The target was a DUF1318 domain-containing protein from Gammaproteobacteria.

Target sequence: MKHNTGIKFFTRAFAITFLLLASLATAQTLDQAKADGLIGEKRDGYIGLVQPDASQALTELVNEVNRQRRERYQQIARDNDISVNAVAQLAYARAVEATRSGHFVQDADGRWVRKP

Starting minibinder sequence: MTEEERSLRLLREVERFVDAEFGGPPGSPSARAAVEALERMAAARELTPDEREVLEVMRRAVRAEQ

Co-folded model of the target and the binder:
Amino acid sequence: MKHNTGIKFFTRAFAITFLLLASLATAQTLDQAKADGLIGEKRDGYIGLVQPDASQALTELVNEVNRQRRERYQQIARDNDISVNAVAQLAYARAVEATRSGHFVQDADGRWVRKP
Amino acid sequence: MTEEERSLRLLREVERFVDAEFGGPPGSPSARAAVEALERMAAARELTPDEREVLEVMRRAVRAEQ
């Protein structure tokens, strides 16, 4: 009976540790999804799904990244007395510049295009 | 502070956030260590679905550095 208790405790501690480490690798996972053409920079300053039928795992990644972006945009907006949307637009402009050739960005008309 | 100086601070703050999201350190020791640990576990036992998902995410992160 004692052996089952130790195994459950170790498994939970191990999984929590790796989930915390996974958050440190989020930027690299995001870059792979961009390279695969699955996500891109949406013109409103958030990550968008290029294909509408994305996996649940990818959708959850996008939602988490966008939550973190929104929180940071809100902080910047408060600190600078401007709207959150203005911060998001500024971030979009920089994100398009930082996007690698071949990765997707949304143009002004809402079309997904690959950076040349 | 002038409006121009505030605007430049704002731009730099946004650029720092965006650049950090786009270019976190390549091949962080934590990502490689996590992959090695999970691969060692997989050789010894069947990984749970959660552990497999984490391994796949970490492998992608390590590959993106190459």

All structures and binding effects described here were predicted by computation, and none was measured.

## Design 1: L11Y+A61E

In the starting binder, our initial working design, Leu11 on helix 1 grazed the target's Leu90, while Ala61 on helix 3 had no steady contact. Against the working design, L11Y+A61E was predicted to bind more weakly and was dropped. It gave no reliable complex, so neither substitution could be singled out.

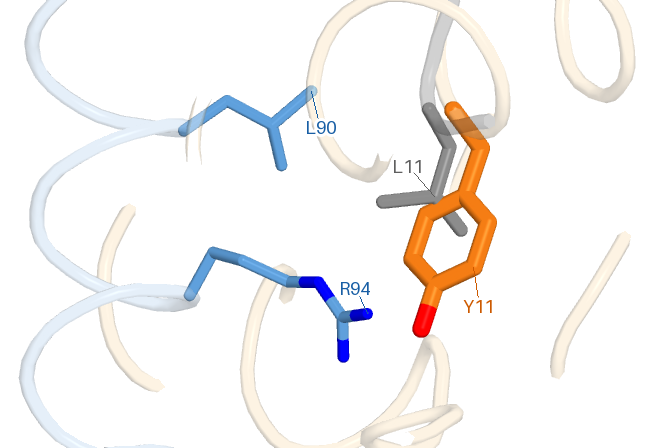
L11Y is shown near target Leu90 and Arg94, with the old side chain gray, the new one orange and target residues blue. Throughout, dashed lines are the polar contacts of just the one model drawn; the discussion ignores those that don't recur across predictions.

## Design 2: R6L+E13F

On helix 1, Arg6 brushed target Asn80, while Glu13 formed a salt bridge with target Arg72, lay against Ile76 and sat near the like-charged Asp79. When modelled, R6L+E13F hurt binding and was set aside. The binder could not be placed with confidence. Losing the salt bridge was a plausible cause, though E13F was never tried alone.

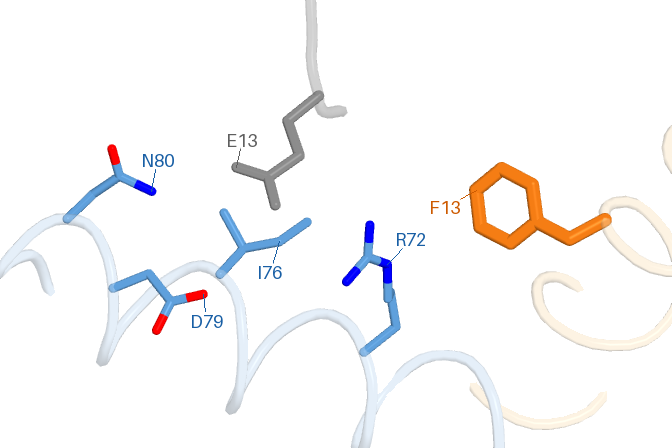
E13F is overlaid on the earlier pose, beside target Arg72, Ile76, Asp79 and Asn80.

## Design 3: E21S

Glu21 on helix 1 rested against target Arg69 in a salt bridge, with the target's acidic Glu41 nearby. E21S was predicted to make a looser binder and was not kept. Its docking was uncertain, but a short, neutral serine presumably could not replace the charge pair.

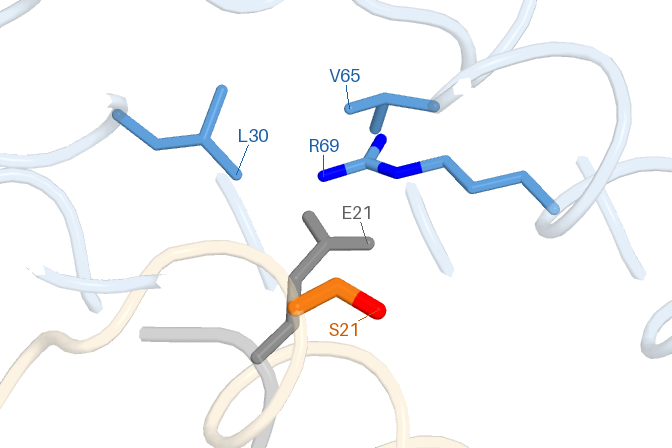
E21S is shown with target Leu30, Val65 and Arg69.

## Design 4: L10I

Leu10 on helix 1 nestled against target Asn80, Ile82 and Leu90. With L10I, the target was expected to be held about equally tightly, so leucine stayed. In a shifted pose, isoleucine lost target Leu90, while binder Arg9 gained a hydrogen bond to target Asn80 and binder Glu13 moved clear of target Asp79. These changes may have cancelled out.

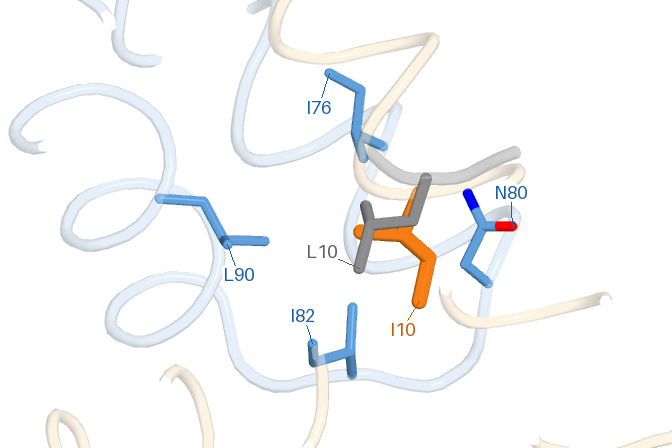
L10I is shown among target Ile76, Asn80, Ile82 and Leu90.

## Design 5: V14A

Val14 on helix 1 sat on a hydrophobic patch formed by target Ile76, Leu90 and Ala91. Adding V14A was predicted to weaken binding, so valine remained. No dependable pose emerged. Removing two methyl groups probably left the patch underfilled.

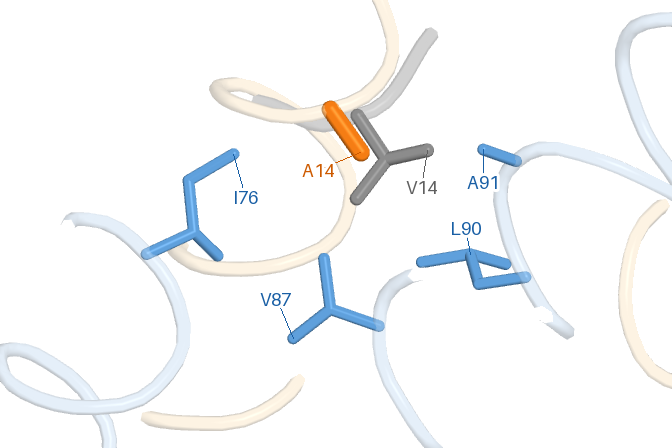
V14A is shown with target Ile76, Val87, Leu90 and Ala91.

## Design 6: L10Y

L10Y put an aromatic ring where binder Leu10 met target Asn80, Ile82 and Leu90. Placed in the working design, it shifted computed binding unfavorably and was discarded. The binding mode was unresolved. Since isoleucine was tolerated here, tyrosine may have been too bulky or too polar.

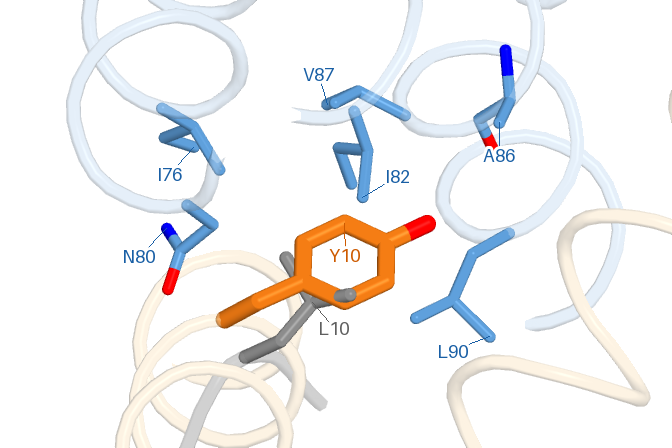
L10Y is shown amid target Ile76, Asn80, Ile82 and Leu90.

## Design 7: E21D

E21D kept the charge that paired binder Glu21 with target Arg69 but shortened the side chain by one methylene. The variant was predicted to bind more weakly than the working design, so glutamate stayed. No trustworthy complex was obtained. Taken with E21S, this suggested that the position needed reach as well as charge.

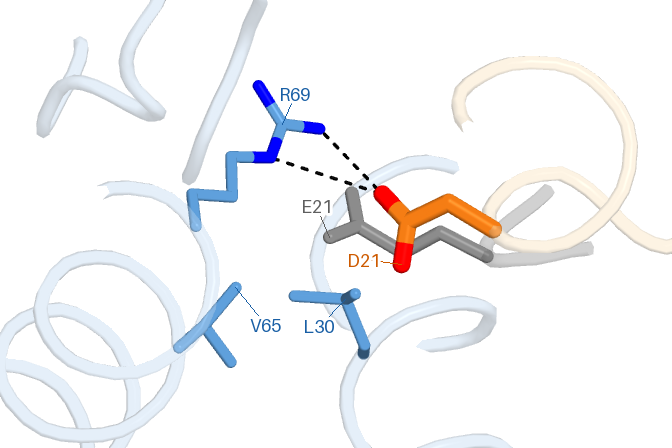
E21D is shown with target Leu30, Val65 and Arg69.

## Design 8: E15L+M58L

Glu15 on helix 1 leaned on target Arg94, and Met58 on helix 3 had no consistent partner. E15L+M58L neither helped nor hurt modelled binding and was not carried forward.

The pose shifted, with Leu15 still on target Arg94 and Leu58 reaching target Leu90. The binder's Gly27 backbone and Asp50 gained hydrogen bonds to target Arg94 and Ser83, respectively. Why these additions brought no benefit was unclear.

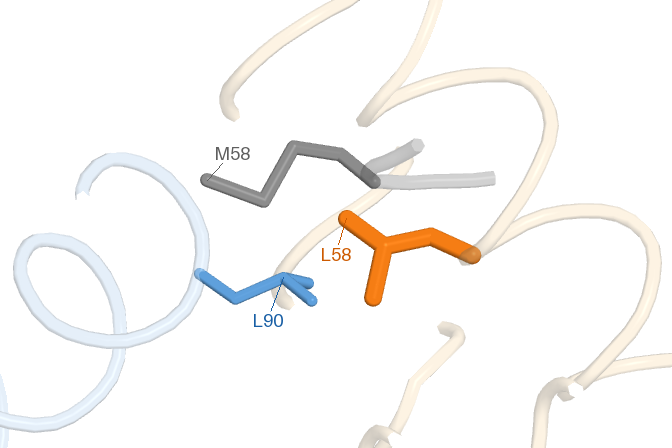
M58L is shown near target Leu90, with the old binder overlaid on the new pose.

## Design 9: F22E

Phe22 on helix 1 covered target Glu41, Ala95 and Ala98. F22E was expected to make the binder looser and was rejected. The model settled on no clear arrangement. Glutamate probably sacrificed hydrophobic packing while bringing a like charge toward target Glu41.

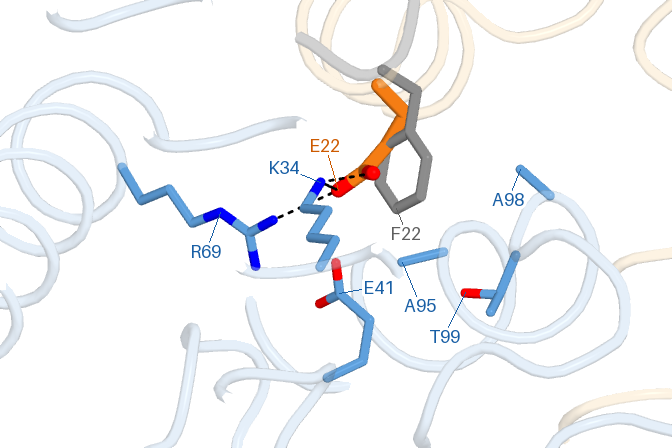
F22E is shown with target Lys34, Glu41, Ala95 and Ala98.

## Design 10: F22K+E65T

This design replaced the same ring over target Glu41, Ala95 and Ala98, along with Glu65 on helix 3, which made no lasting contact. Had F22K+E65T been adopted, the predicted hold on the target would have been weaker. Placement was again unreliable. Both charges fared poorly at position 22, suggesting a need for nonpolar bulk, although E65T may have contributed.

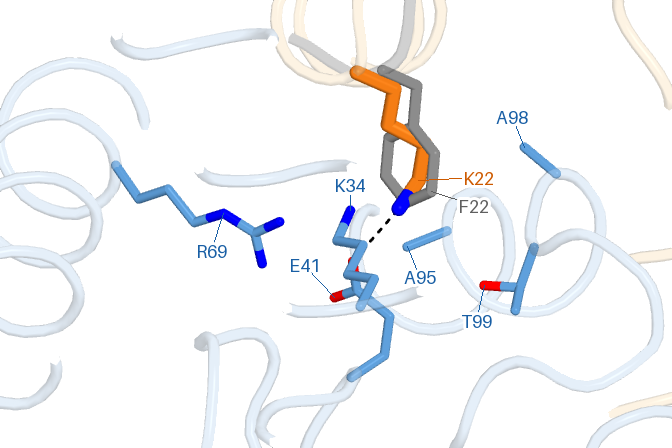
F22K is shown with target Glu41, Arg69, Ala95 and Ala98.

## Design 11: R6Y+A64S

Binder Arg6 only skimmed target Asn80, and Ala64 on helix 3 had no regular contact. Adding R6Y+A64S weakened predicted binding, leaving the starting sequence as the working design. There was no convincing pose, and the sparse original contacts did not explain the loss.

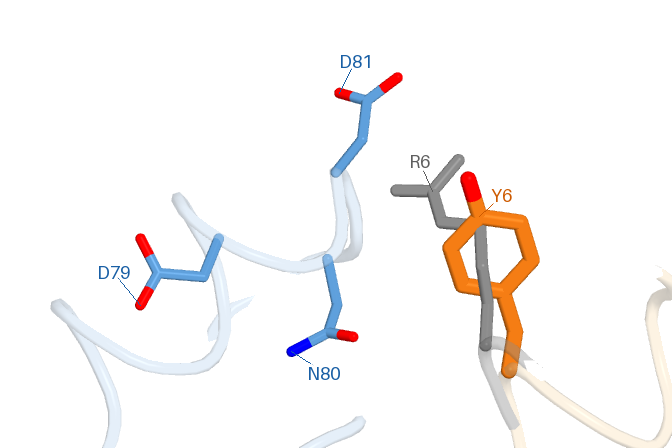
R6Y is shown beside target Asp79, Asn80 and Asp81.

## Design 12: P29S

Pro29 lay in the loop after the binder's first helix, without a steady target contact. In the working design, P29S shifted predicted binding favorably and was kept. Serine had no stable partner either, but the pose moved and binder Val57 came to rest on target Leu90. Releasing proline's backbone constraint may have let the helices seat better.

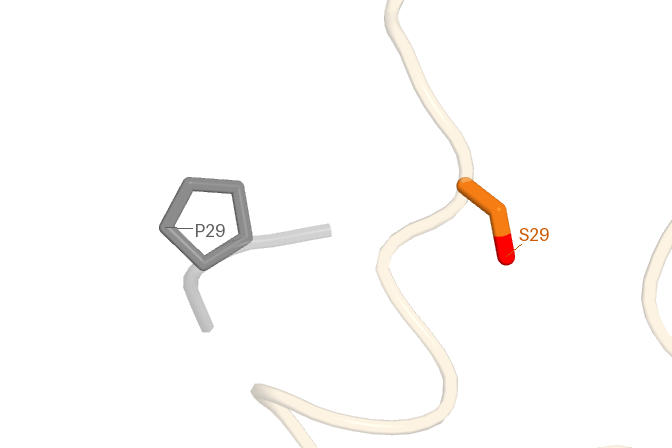
P29S is shown with the old binder overlaid on the new pose and no target residue close enough to draw.

## Design 13: F17Y

Phe17 on helix 1 lay against target Arg69, Arg72 and Tyr73. The F17Y variant and the working design were predicted to bind about the same, so phenylalanine stayed. Tyrosine kept those partners, although binder Val57 lost target Leu90. The shared ring probably did the work, with little added by the hydroxyl.

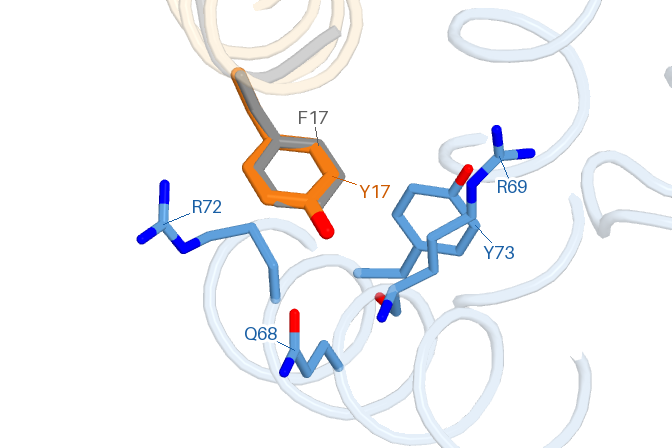
F17Y is shown among target Gln68, Arg69, Arg72 and Tyr73.

## Design 14: V54A

Val54 on helix 3 contacted target Ala86, Gln89 and Leu90. When modelled, V54A helped binding greatly and joined P29S in the working design.

Alanine retained target Gln89 and Leu90. Binder Asp50 gained a hydrogen bond to target Ser83, and binder Arg45 gained one to the backbone of target Ala108, despite approaching the target's like-charged Arg43. The smaller side chain likely let this part of the binder settle closer.

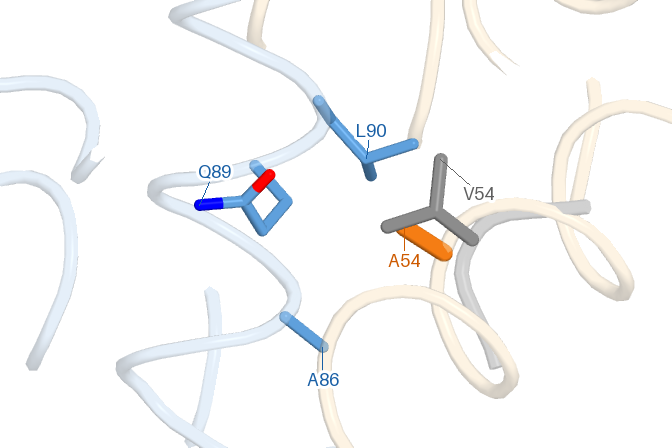
V54A is shown with target Ala86, Gln89 and Leu90.

## Design 15: L38Y

Leu38 on helix 2 made no persistent contact with the target. L38Y was predicted to make a tighter binder and was carried forward. Tyrosine lay against target Gln89 and Ala93 and hydrogen-bonded to that glutamine, while binder Ala54 picked up target Ala86. The longer, polar-tipped side chain apparently spanned a gap that leucine could not.

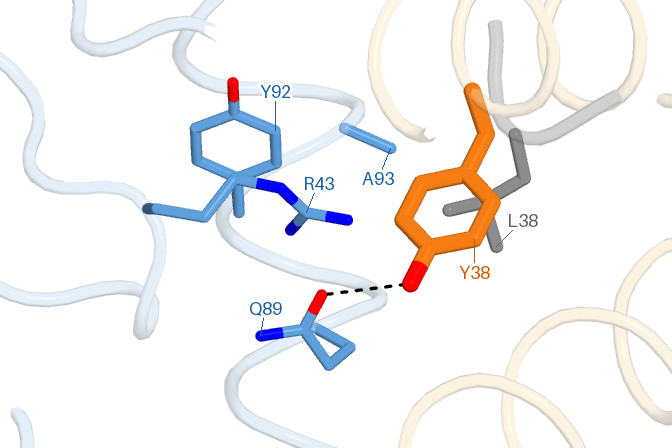
L38Y is shown with target Arg43, Gln89, Tyr92 and Ala93.

## Design 16: A34M+A42F

On helix 2, Ala34 had no steady contact and Ala42 just reached target Arg43 and Ala108. With A34M+A42F, the target was expected to be held more tightly, and both substitutions were adopted.

Met34 met target Ala93 and Arg94, and Phe42 met target Tyr92 and Ala108. Binder Ser29 now touched target Arg94 and hydrogen-bonded to target Glu97, binder Glu13 hydrogen-bonded to target Asn80, and binder Arg45 moved clear of target Arg43. Extra buried surface probably helped, though the credit belonged to the pair.

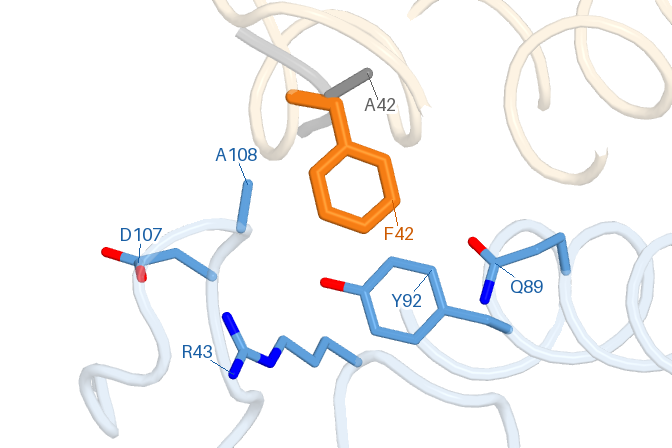
A42F is shown with target Arg43, Tyr92, Asp107 and Ala108.

## Design 17: G27W

Gly27, in the binder loop near Ser29, had no regular target partner. Adding G27W made essentially no difference to predicted binding, so glycine remained. Tryptophan reached target Arg94 and Ala98, but binder Ser29 lost its packing against that arginine. One contact may simply have been traded for another.

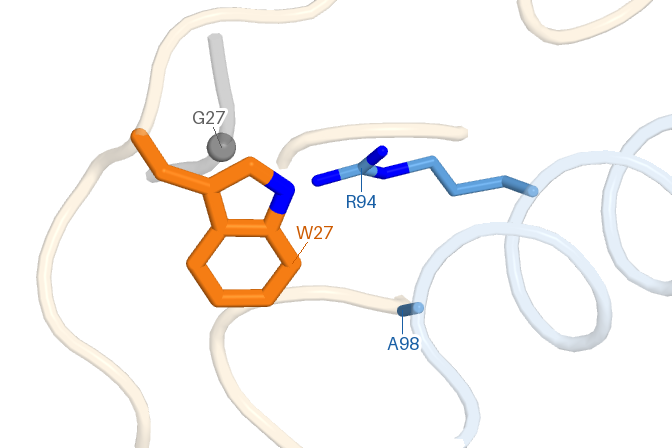
G27W is shown beside target Arg94 and Ala98.

## Design 18: M34W+F42A

Binder Met34 rested on target Ala93 and Arg94, and binder Phe42 on target Tyr92 and Ala108. Placed in the working design, M34W+F42A shifted computed binding unfavorably and was dropped.

Trp34 added target Leu90, but Ala42 held no steady contact. Among other changes, binder Tyr38 lost target Tyr92 and binder Glu13 lost its hydrogen bond to target Asn80. Uncovering the target's Tyr92 was a plausible cause, though the bulky tryptophan could also have been responsible.

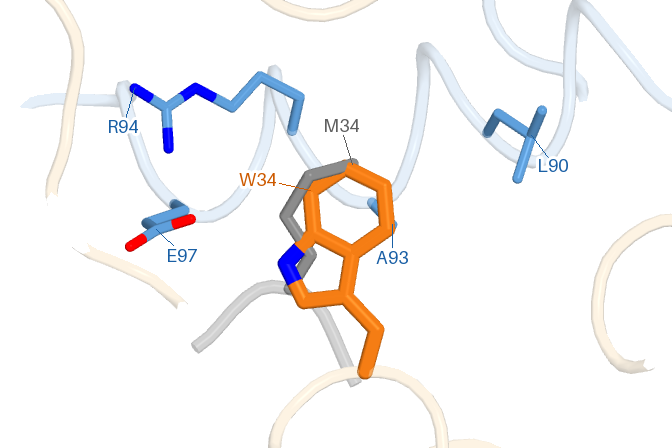
M34W is shown with target Leu90, Ala93, Arg94 and Glu97.

## The final design and the target's preferences

The best overall was design 16, carrying P29S+A34M+L38Y+A42F+V54A. It had a confidently modelled interface and was predicted to bind far better than the start.

Final sequence: MTEEERSLRLLREVERFVDAEFGGPPGSSSARAMVEAYERMFAARELTPDEREALEVMRRAVRAEQ

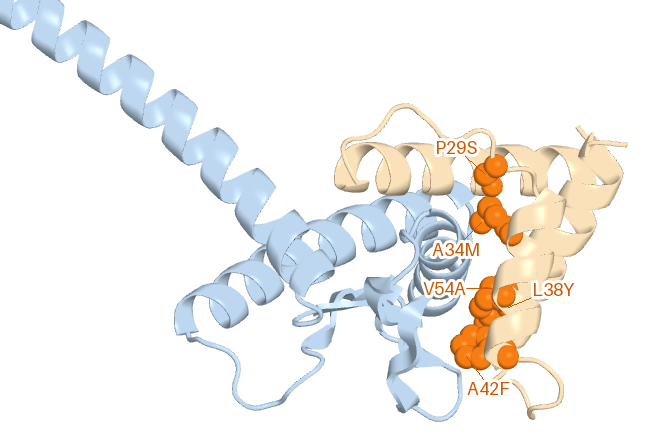
The final complex is shown with the target pale blue, the binder pale orange and side chains that differ from the start as orange spheres.

The predictions favored keeping the hydrophobic face of helix 1. That meant leucine or isoleucine at 10 against target Ile82, valine at 14 on target Ile76, Leu90 and Ala91, phenylalanine or tyrosine at 17, and phenylalanine at 22 over target Ala95 and Ala98. Alongside this face, binder Glu13 and Glu21 paired with target Arg72 and Arg69. Binder Val18 and Asp19 engaged target Arg94 but were never varied.

Beyond helix 1, the predictions favored serine at loop position 29, a small residue at 54 against target Gln89 and Leu90, and larger side chains on helix 2. There, Tyr38 and the Met34 and Phe42 pair covered the surface around target Tyr92 and Ala93.

They argued against tyrosine at 10, alanine at 14, a shorter side chain at 21 and a charge at 22. Less certainly, because those substitutions came in pairs, they also argued against giving up the binder's Glu13 or Phe42. Extra contacts alone, as at positions 27 and 58, did not ensure tighter predicted binding.